Engineer: The target is a fimbrial protein from Enterobacterales: MTVSFGQVQQGLIDGVSYKRTPIDYRLACTSVATNALKMSLSWSAVTFNGLSAIQTNRTNLGIAIYQDATRLSNGDSLNFNLLGAHPALYAVPVKPTGTMLSDAGAFSGAMTMTLNYQ

The starting nanobody, numbered sequentially like the target, is: QVQLQESGGGLVQAGGSLRLSCAASGTIYKIDSMGWYRQAPGKERELVAGIASDGSPLYADSVKGRFTISRDNAKNTVYLQMNSLKPEDTAVYYCAVTVRRSPSSRTRYKYWGQGTQVTVSS

Here is the predicted structure of the unmutated complex.
């Protein structure tokens, strides 16, 4: 699955709301033993402003992961019920406060989502 | 467990103001975020405003400049000051919190309030 930010203007990167993009994942589960599930999220991490972000191929440019308004850290888990609301996840570009990116260019990062029973 | 107590809803004229409050109680190691959601009839529940433990706010575009979220960490309470209210703001407003139960746990738990009605008459 791929999430795209489109064109990102580095002067607008705030790590909160600019280019806050839904992660429209789909769960297709069959033969589950229980609907009580846990979603674990992991990535190659960098720390900006004291908070975990997905490391990208660009120094000082990362991707913050949110559940609604909750900033997530590498390795966090979210409990949910398969038949209820699934975690609403968002990706947001982030950089260290006061940093100017000297070059324009494409950037990307990756996150692994693992489902387990609670 | 965590319990949420909401207050401050009601009926108000367009252009008026309301302040919603939501207090969290129970066994809590840390509240990672608190927020307000709303659901109007026939619509999906949407995030209105959220606030992280460091005080960083997030607002839906439809309420920016009119609503202000804040939290009192000593009281585990989140507030939503709603100014310049419009009939389109009419909805049931829900408080939600995301917590951790221990310092060693990476698991996040989300709890919801029962909702409070906000009605804005024209």
């Amino acid at each position: 699955m791929t999430v795209s930010f489109g064109q990102v203007q580095q002067g607008l990167i705030d790590g909160v709301s600019y280019k806050r993009t839904p992660i429209d994942y789909r769960l297709a589960c069959t033969s589950v033993a229980t609907n009580a599930l846990k979603m674990s999220l992991s990535w190659s991490a960098v720390t900006f402003n004291g908070l975990s972000a997905i490391q990208t191929n660009r120094t000082n440019l990362g991707i913050a992961i949110y559940q609604d308004a909750t900033r997530l850290s590498n390795g966090d888990s979210l409990n949910f019920n398969l038949l209820g609301a699934h975690p609403a996840l968002y990706a947001v570009p982030v950089k260290p406060t006061g940093t100017m990116l000297s070059d324009a260019g494409a950037f990307s990062g990756a996150m692994t989502m693992t489902l387990n029973y609670q | 467990q965590v319990q949420l107590q909401e207050s401050g809803g009601g009926l108000v004229q367009a252009g008026g103001s309301l302040r919603l409050s939501c207090a969290a109680s129970g066994t809590i190691y840390k509240i990672d975020s608190m927020g307000w959601y709303r659901q109007a009839p026939g619509k999906e529940r949407e995030l209105v405003a959220g606030i992280a433990s460091d005080g960083s706010p997030l607002y839906a575009d439809s309420v920016k400049g009119r609503f202000t979220i804040s939290r009192d960490n000593a009281k585990n309470t989140v507030y939503l000051q709603m100014n310049s209210l419009k009939p389109e703001d009419t909805a049931v407003y829900y408080c939600a919190v995301t917590v951790r139960r221990s310092p060693s746990s990476r698991t996040r738990y989300k709890y919801w309030g029962q909702g409070t009605q906000v009605t804005v008459s024209s």

Analyst: All structures and shifts in binding here are predictions, not measurements.

Engineer: How would binding shift if the nanobody took on K110→H?

Analyst: It would likely weaken. In the parent, meaning the best design so far, K110 in CDR3 forms a salt bridge with the target's D68. The variant has no reliable pose, but histidine is shorter and mostly uncharged, so it probably cannot sustain that pairing. The parent stays.

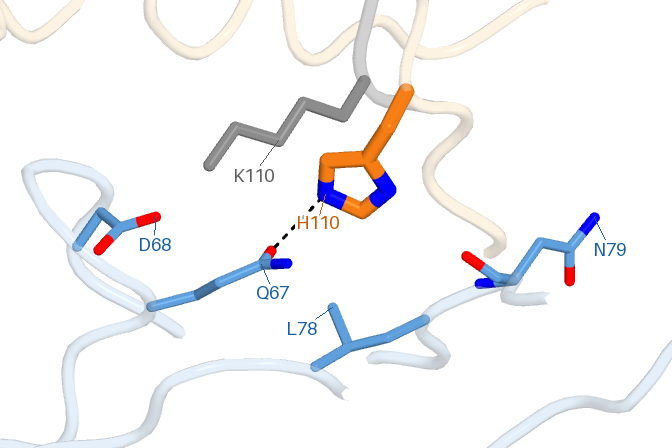
K110→H near the target's Q67 and D68, with the old side chain gray, the new one orange and target residues blue. These views use one predicted model apiece and draw its polar contacts as dashes; a bond that most other predictions lack is treated as absent in the text.

Engineer: Explain briefly how R106→Y alters binding.

Analyst: It is predicted to erode binding, so we keep the parent. R106 in CDR3 packs against and forms a salt bridge with the target's D76, hydrogen bonds to the N74 backbone, and pairs backbone to backbone with S77. The tyrosine variant's placement is uncertain. A rigid, bulky ring may fit poorly along this stretch.

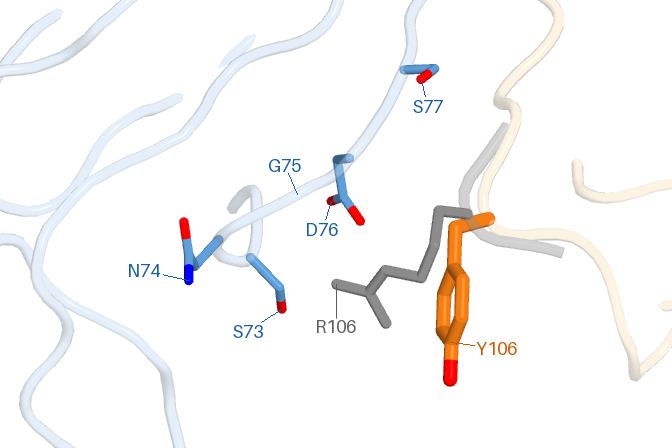
R106→Y beside target residues S73 through S77.

Engineer: What does L58→Q + R106→G do to binding?

Analyst: It weakens predicted binding sharply and is dropped. L58 in CDR2 rests against the target's S17, R20 and A69. Glutamine makes that surface polar, while glycine removes R106's side chain and may loosen CDR3. With both changed and no dependable pose, I cannot divide the blame.

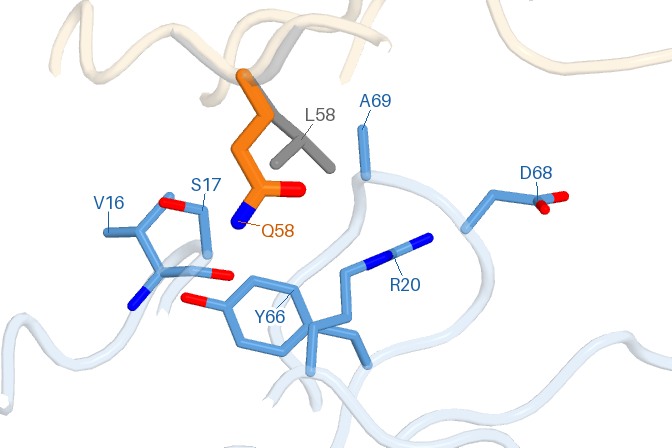
L58→Q near the target's S17, R20 and A69, with the variant laid onto the parent's pose.

Engineer: Where does L58→Q + T98→L land relative to the parent?

Analyst: Below it in the predictions, so the parent stands. T98 in CDR3 only grazes the target's Q67 and T70, and the variant is too uncertain to show what leucine does there. Glutamine at 58 appears in both this setback and the previous one, which casts suspicion on it without isolating it.

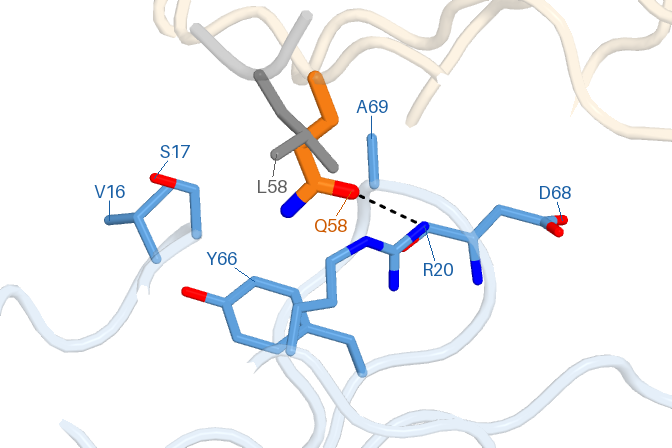
L58→Q near the target's S17, R20 and A69.

Engineer: Does I51→Y + R106→K retain, exceed or fall short of the parent's binding?

Analyst: It is predicted to fall short and is set aside. I51 in CDR2 hardly reaches the target's A69. Lysine keeps the positive charge at 106, so the bulky tyrosine seems the more disruptive change, but there is no trustworthy pose to confirm that.

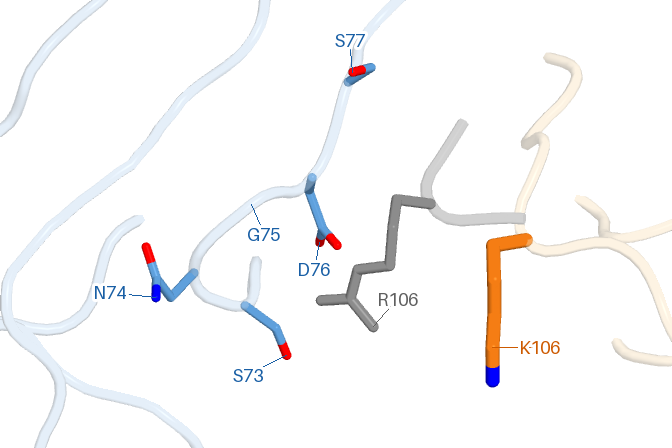
R106→K near the target's N74, D76 and S77, with the variant laid onto the parent's pose.

Engineer: Does T98→I + K110→H lose affinity for the target?

Analyst: Yes, predicted affinity falls, and the parent remains. The variant has no settled placement. K110→H already does harm alone, presumably by giving up the salt bridge to the target's D68, so we learn only that isoleucine at 98 does not rescue it.

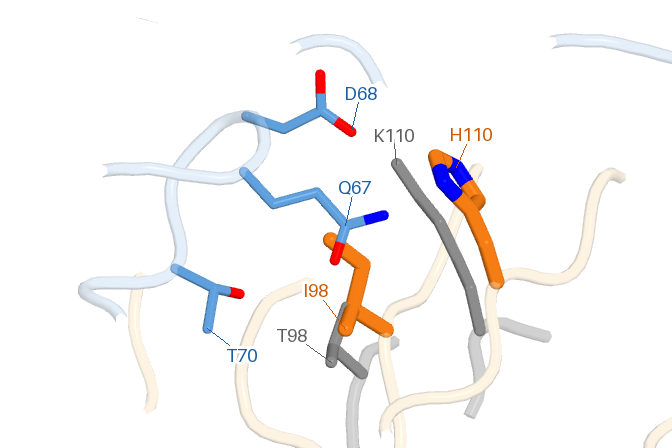
T98→I + K110→H near the target's Q67, D68 and T70.

Engineer: How would binding respond to R106→S + T107→D?

Analyst: It would probably not shift, so neither change is adopted. Serine gives up the salt bridge to the target's D76, but hydrogen bonds to the G75 backbone and keeps the backbone pairing with S77. Next door in CDR3, aspartate trades T107's packing on the target's N79 for a salt bridge with K38. The gains may offset the losses, or arginine's charge may matter less than it appears to.

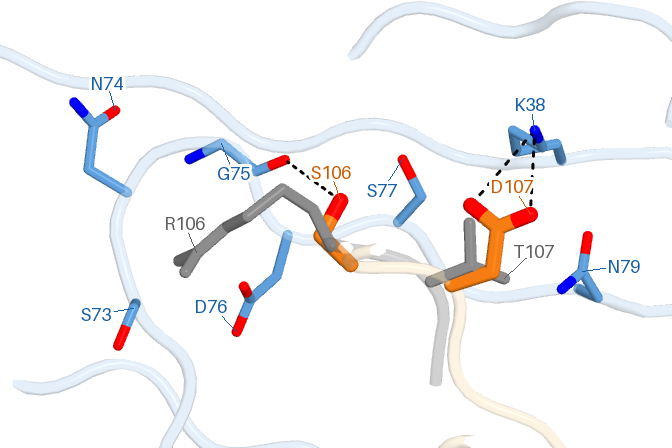
R106→S + T107→D near the target's K38, G75, D76, S77 and N79.

Engineer: How does G50→I affect binding?

Analyst: It erodes predicted binding and is discarded. G50 in CDR2 lies in faint contact with the target's A69. A branched side chain may crowd a spot where glycine had none, though the variant's pose is too doubtful to show a clash.

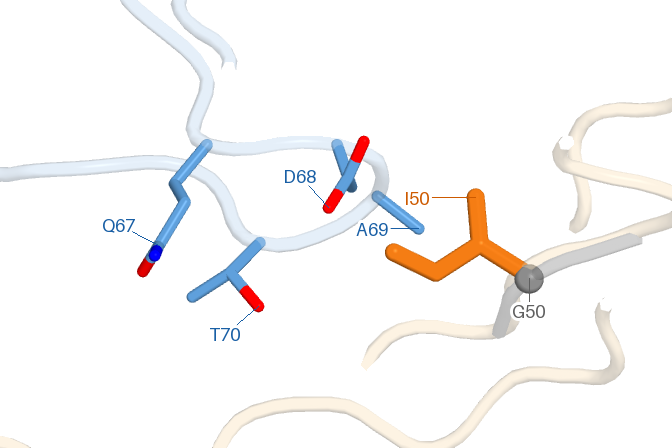
G50→I near the target's D68, A69 and T70, with the variant laid onto the parent's pose.

Engineer: What does R108→L do to binding?

Analyst: It strengthens predicted binding greatly and becomes the parent. R108 in CDR3 has a salt bridge with the target's D76, packing on L78 and a backbone hydrogen bond with S77. Leucine keeps the backbone bond and packs on both D76 and L78. Meanwhile the nanobody's R100 takes up a salt bridge with D76, and its T107 gains a hydrogen bond to the target's K38. My inference is that the spot beside L78 suits a compact hydrophobic group, while a neighbor can supply the charge.

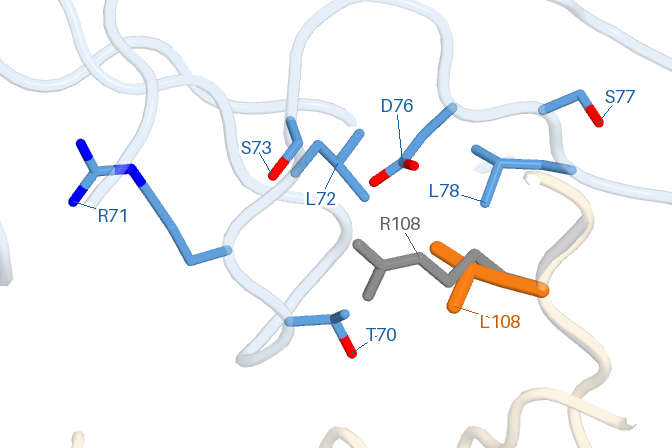
R108→L near the target's L72, D76, S77 and L78.

Engineer: Where does L58→E land against this parent?

Analyst: Far below it, by prediction, so leucine stays. L58 packs on the target's R20, and glutamate might seem a natural partner for arginine, yet no credible pose emerges. The contact probably depends on nonpolar packing, and an acid may also be unwelcome near the target's D68.

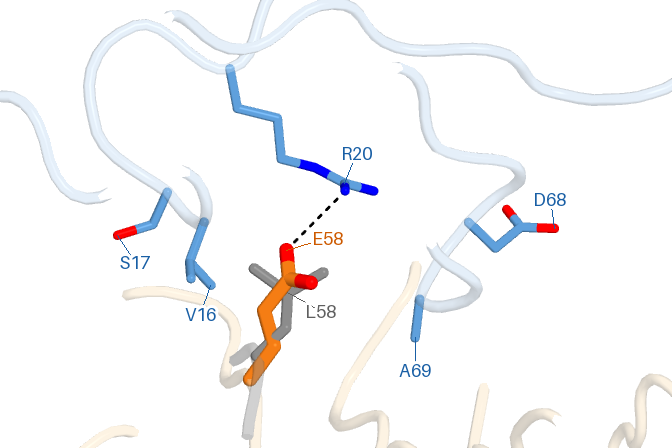
L58→E near the target's R20, D68 and A69.

Engineer: Does L108→T match, exceed or fall short of the parent?

Analyst: It falls far short in predicted binding and is not kept. L108 lies against the target's D76 and L78. The variant cannot be placed with confidence, but threonine is shorter and partly polar, and likely covers that surface poorly.

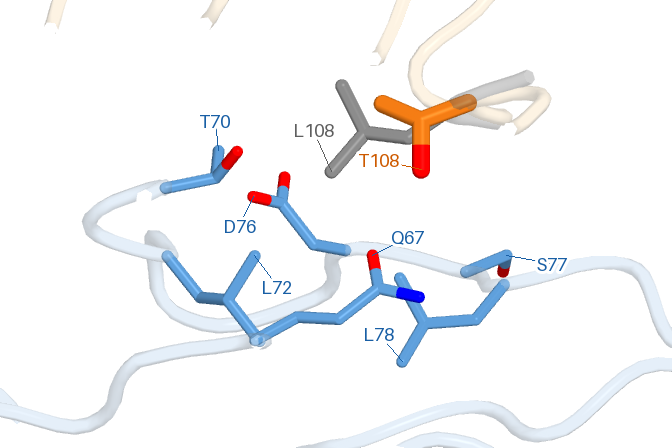
L108→T near the target's D76, S77 and L78.

Engineer: Does T98→I + R106→K cost any affinity?

Analyst: No, predicted affinity is preserved, though without a gain the parent stays. Isoleucine extends position 98's packing from the target's T70 to Q67 and D68. Lysine keeps arginine's contacts with G75, D76 and S77 and adds a hydrogen bond to the N74 backbone. Elsewhere, the nanobody gains contacts with T70 and N79, but its L47 leaves D68 and its T107 loses a hydrogen bond to S77. The rearrangement seems to even out.

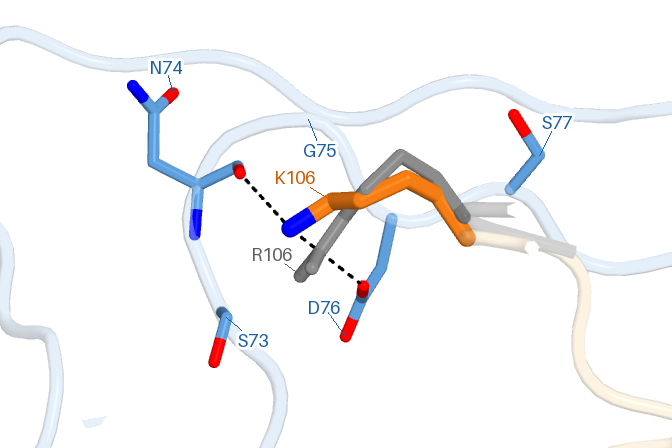
R106→K beside target residues S73 through S77.

Engineer: How would binding shift with L108→S?

Analyst: It would likely weaken a great deal, so L108 remains. There is no firm pose, but serine offers even less nonpolar surface than threonine for the target's D76 and L78. Either could in principle keep the backbone bond to S77, which suggests that leucine's side chain is what counts.

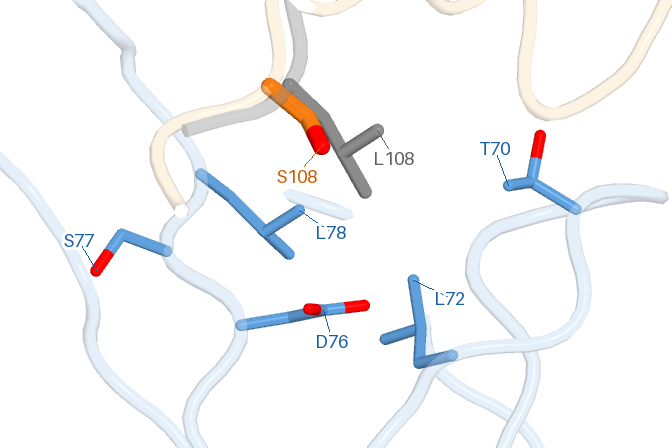
L108→S near the target's D76, S77 and L78.

Engineer: Briefly, what is the effect of A52→N?

Analyst: It boosts predicted binding and is carried forward. A52 in CDR2 only brushes the target's A69, whereas asparagine packs on R71 and hydrogen bonds to its backbone. The nanobody's D54 also comes to rest on the target's L51. A modestly longer side chain with an amide seems well suited to reaching this loop's backbone.

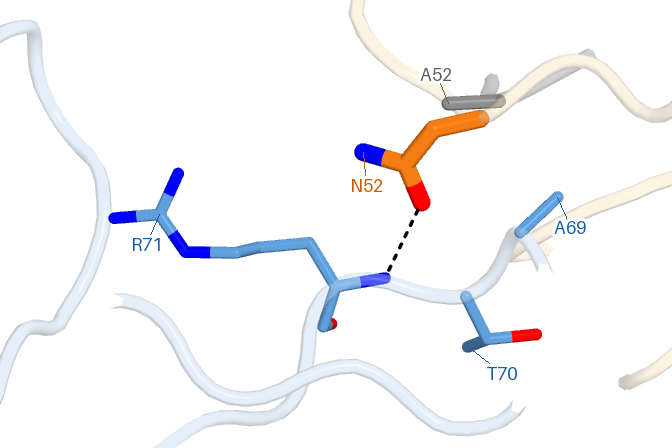
A52→N near the target's A69, T70 and R71.

Engineer: What does N52→F + L108→R do to binding?

Analyst: It weakens predicted binding severely, and the parent holds. Phenylalanine cannot make asparagine's side-chain hydrogen bond to the target's R71, and arginine undoes the leucine packing beside L78. The reversal at 108 probably contributes, given the earlier trial, but the pose is unresolved and phenylalanine's share is unknown.

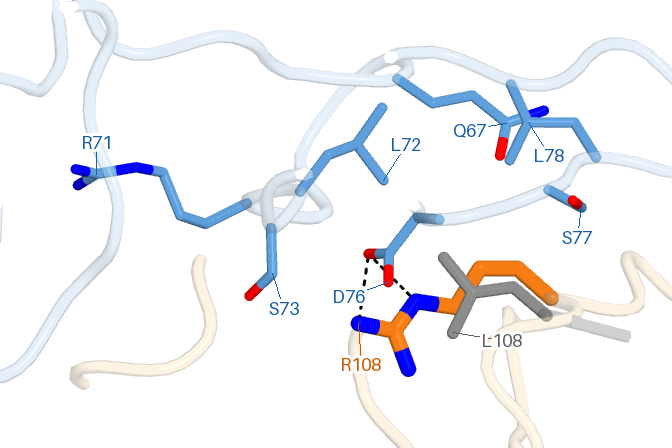
L108→R near the target's D76, S77 and L78.

Engineer: Where does D54→Y land relative to the parent?

Analyst: It is predicted to land below, so aspartate stays. Tyrosine keeps this CDR2 position's packing on the target's L51, and adds packing on R71 and a hydrogen bond to its backbone. But the nanobody's N52 loses those same contacts with R71, and its S56 comes off the target's V16. The ring appears to displace its neighbors, costing more than it adds.

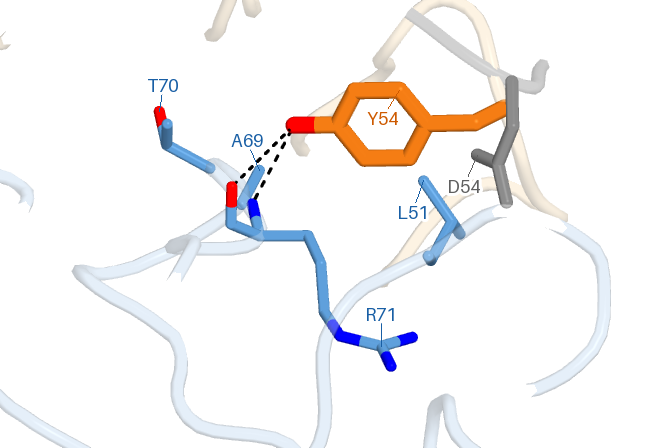
D54→Y near the target's L51 and R71.

Engineer: Does D32→L + R106→K retain, exceed or fall short of the parent's binding?

Analyst: It exceeds it in the predictions, and both changes enter the parent. D32 in CDR1 scarcely meets the target's T70, while leucine packs against it. Lysine keeps position 106's packing on G75 and backbone bond with S77, but loses the hydrogen bond to N74. Leucine against threonine's methyl group is a plausible source of the gain, though this trial cannot separate the two changes.

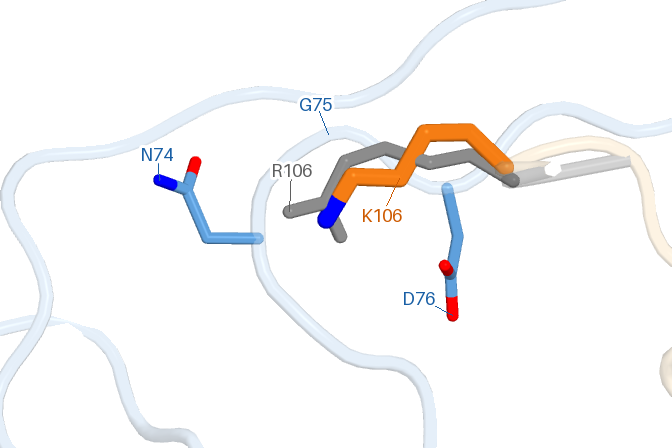
R106→K near the target's N74, G75 and D76.

Engineer: Does L58→G lose affinity?

Analyst: Yes, it is expected to, and we keep leucine. L58 packs on the target's R20 and A69, while glycine makes no lasting contact with the target. Since glycine adds no charge or bulk, the loss suggests that leucine's packing is itself useful.

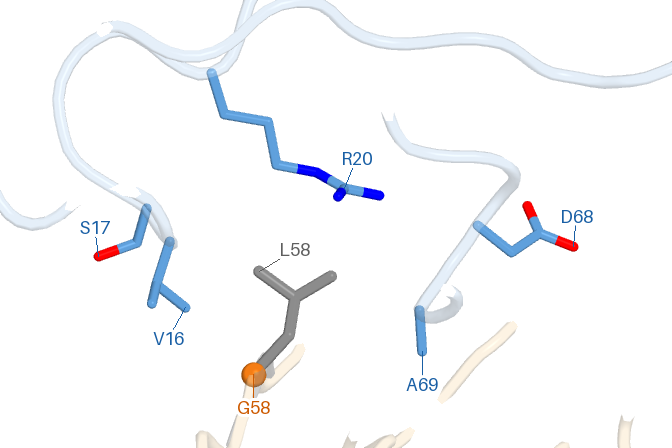
L58→G near the target's R20 and A69.

Engineer: How would binding shift with K106→P?

Analyst: It would probably stay level, and lysine is retained. Proline loses the packing on the target's G75 but keeps the backbone bond with S77, presumably through its carbonyl, as it has no amide hydrogen. So this position seems to need a suitable backbone shape more than a charge.

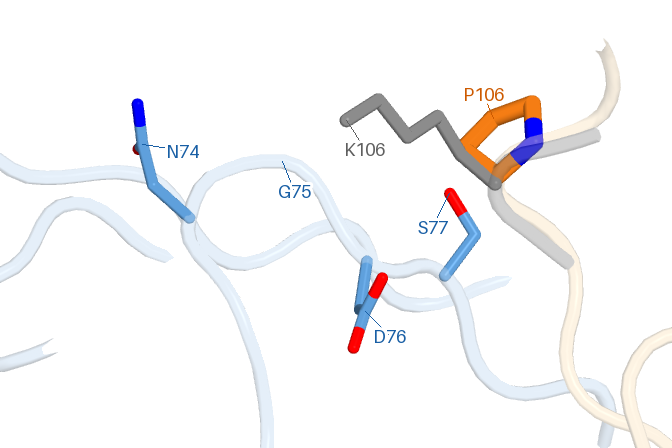
K106→P near the target's G75, D76 and S77.

Engineer: Which design comes out best overall?

Analyst: The one carrying D32→L + A52→N + R106→K + R108→L. It is predicted to bind far better than the start, with a confidently modelled interface.

Its sequence is: QVQLQESGGGLVQAGGSLRLSCAASGTIYKILSMGWYRQAPGKERELVAGINSDGSPLYADSVKGRFTISRDNAKNTVYLQMNSLKPEDTAVYYCAVTVRRSPSSKTLYKYWGQGTQVTVSS

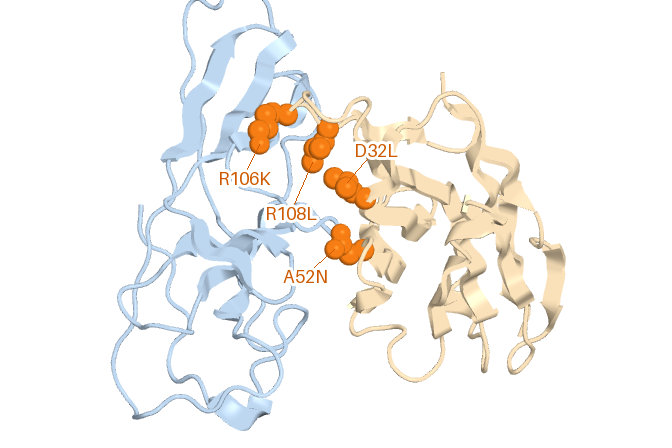
The final complex, with the target pale blue, the nanobody pale orange and side chains that differ from the start as orange spheres.

Engineer: What does this target want from a binder?

Analyst: The predictions favor a CDR3 whose backbone pairs with the target's S77 through positions 106 and 108, with leucine at 108 covering D76 and L78. Positive side chains at 100 and 110 meet the target's D76 and D68, and the nanobody's framework residues Y37 and L47 also contact D68. In CDR2, they favor asparagine at 52 for the target's R71 backbone and leucine at 58 against R20 and A69. The target's T70 is met by the nanobody's S33, T98 and L32, although that leucine's benefit is seen only together with K106.

Position 106 is fairly forgiving, accepting arginine, lysine, proline or, alongside D107, serine, but the predictions disfavor tyrosine there. They also argue against small polar residues or arginine at 108, glutamate or glycine at 58, histidine at 110, and added bulk such as isoleucine at 50 or tyrosine at 54.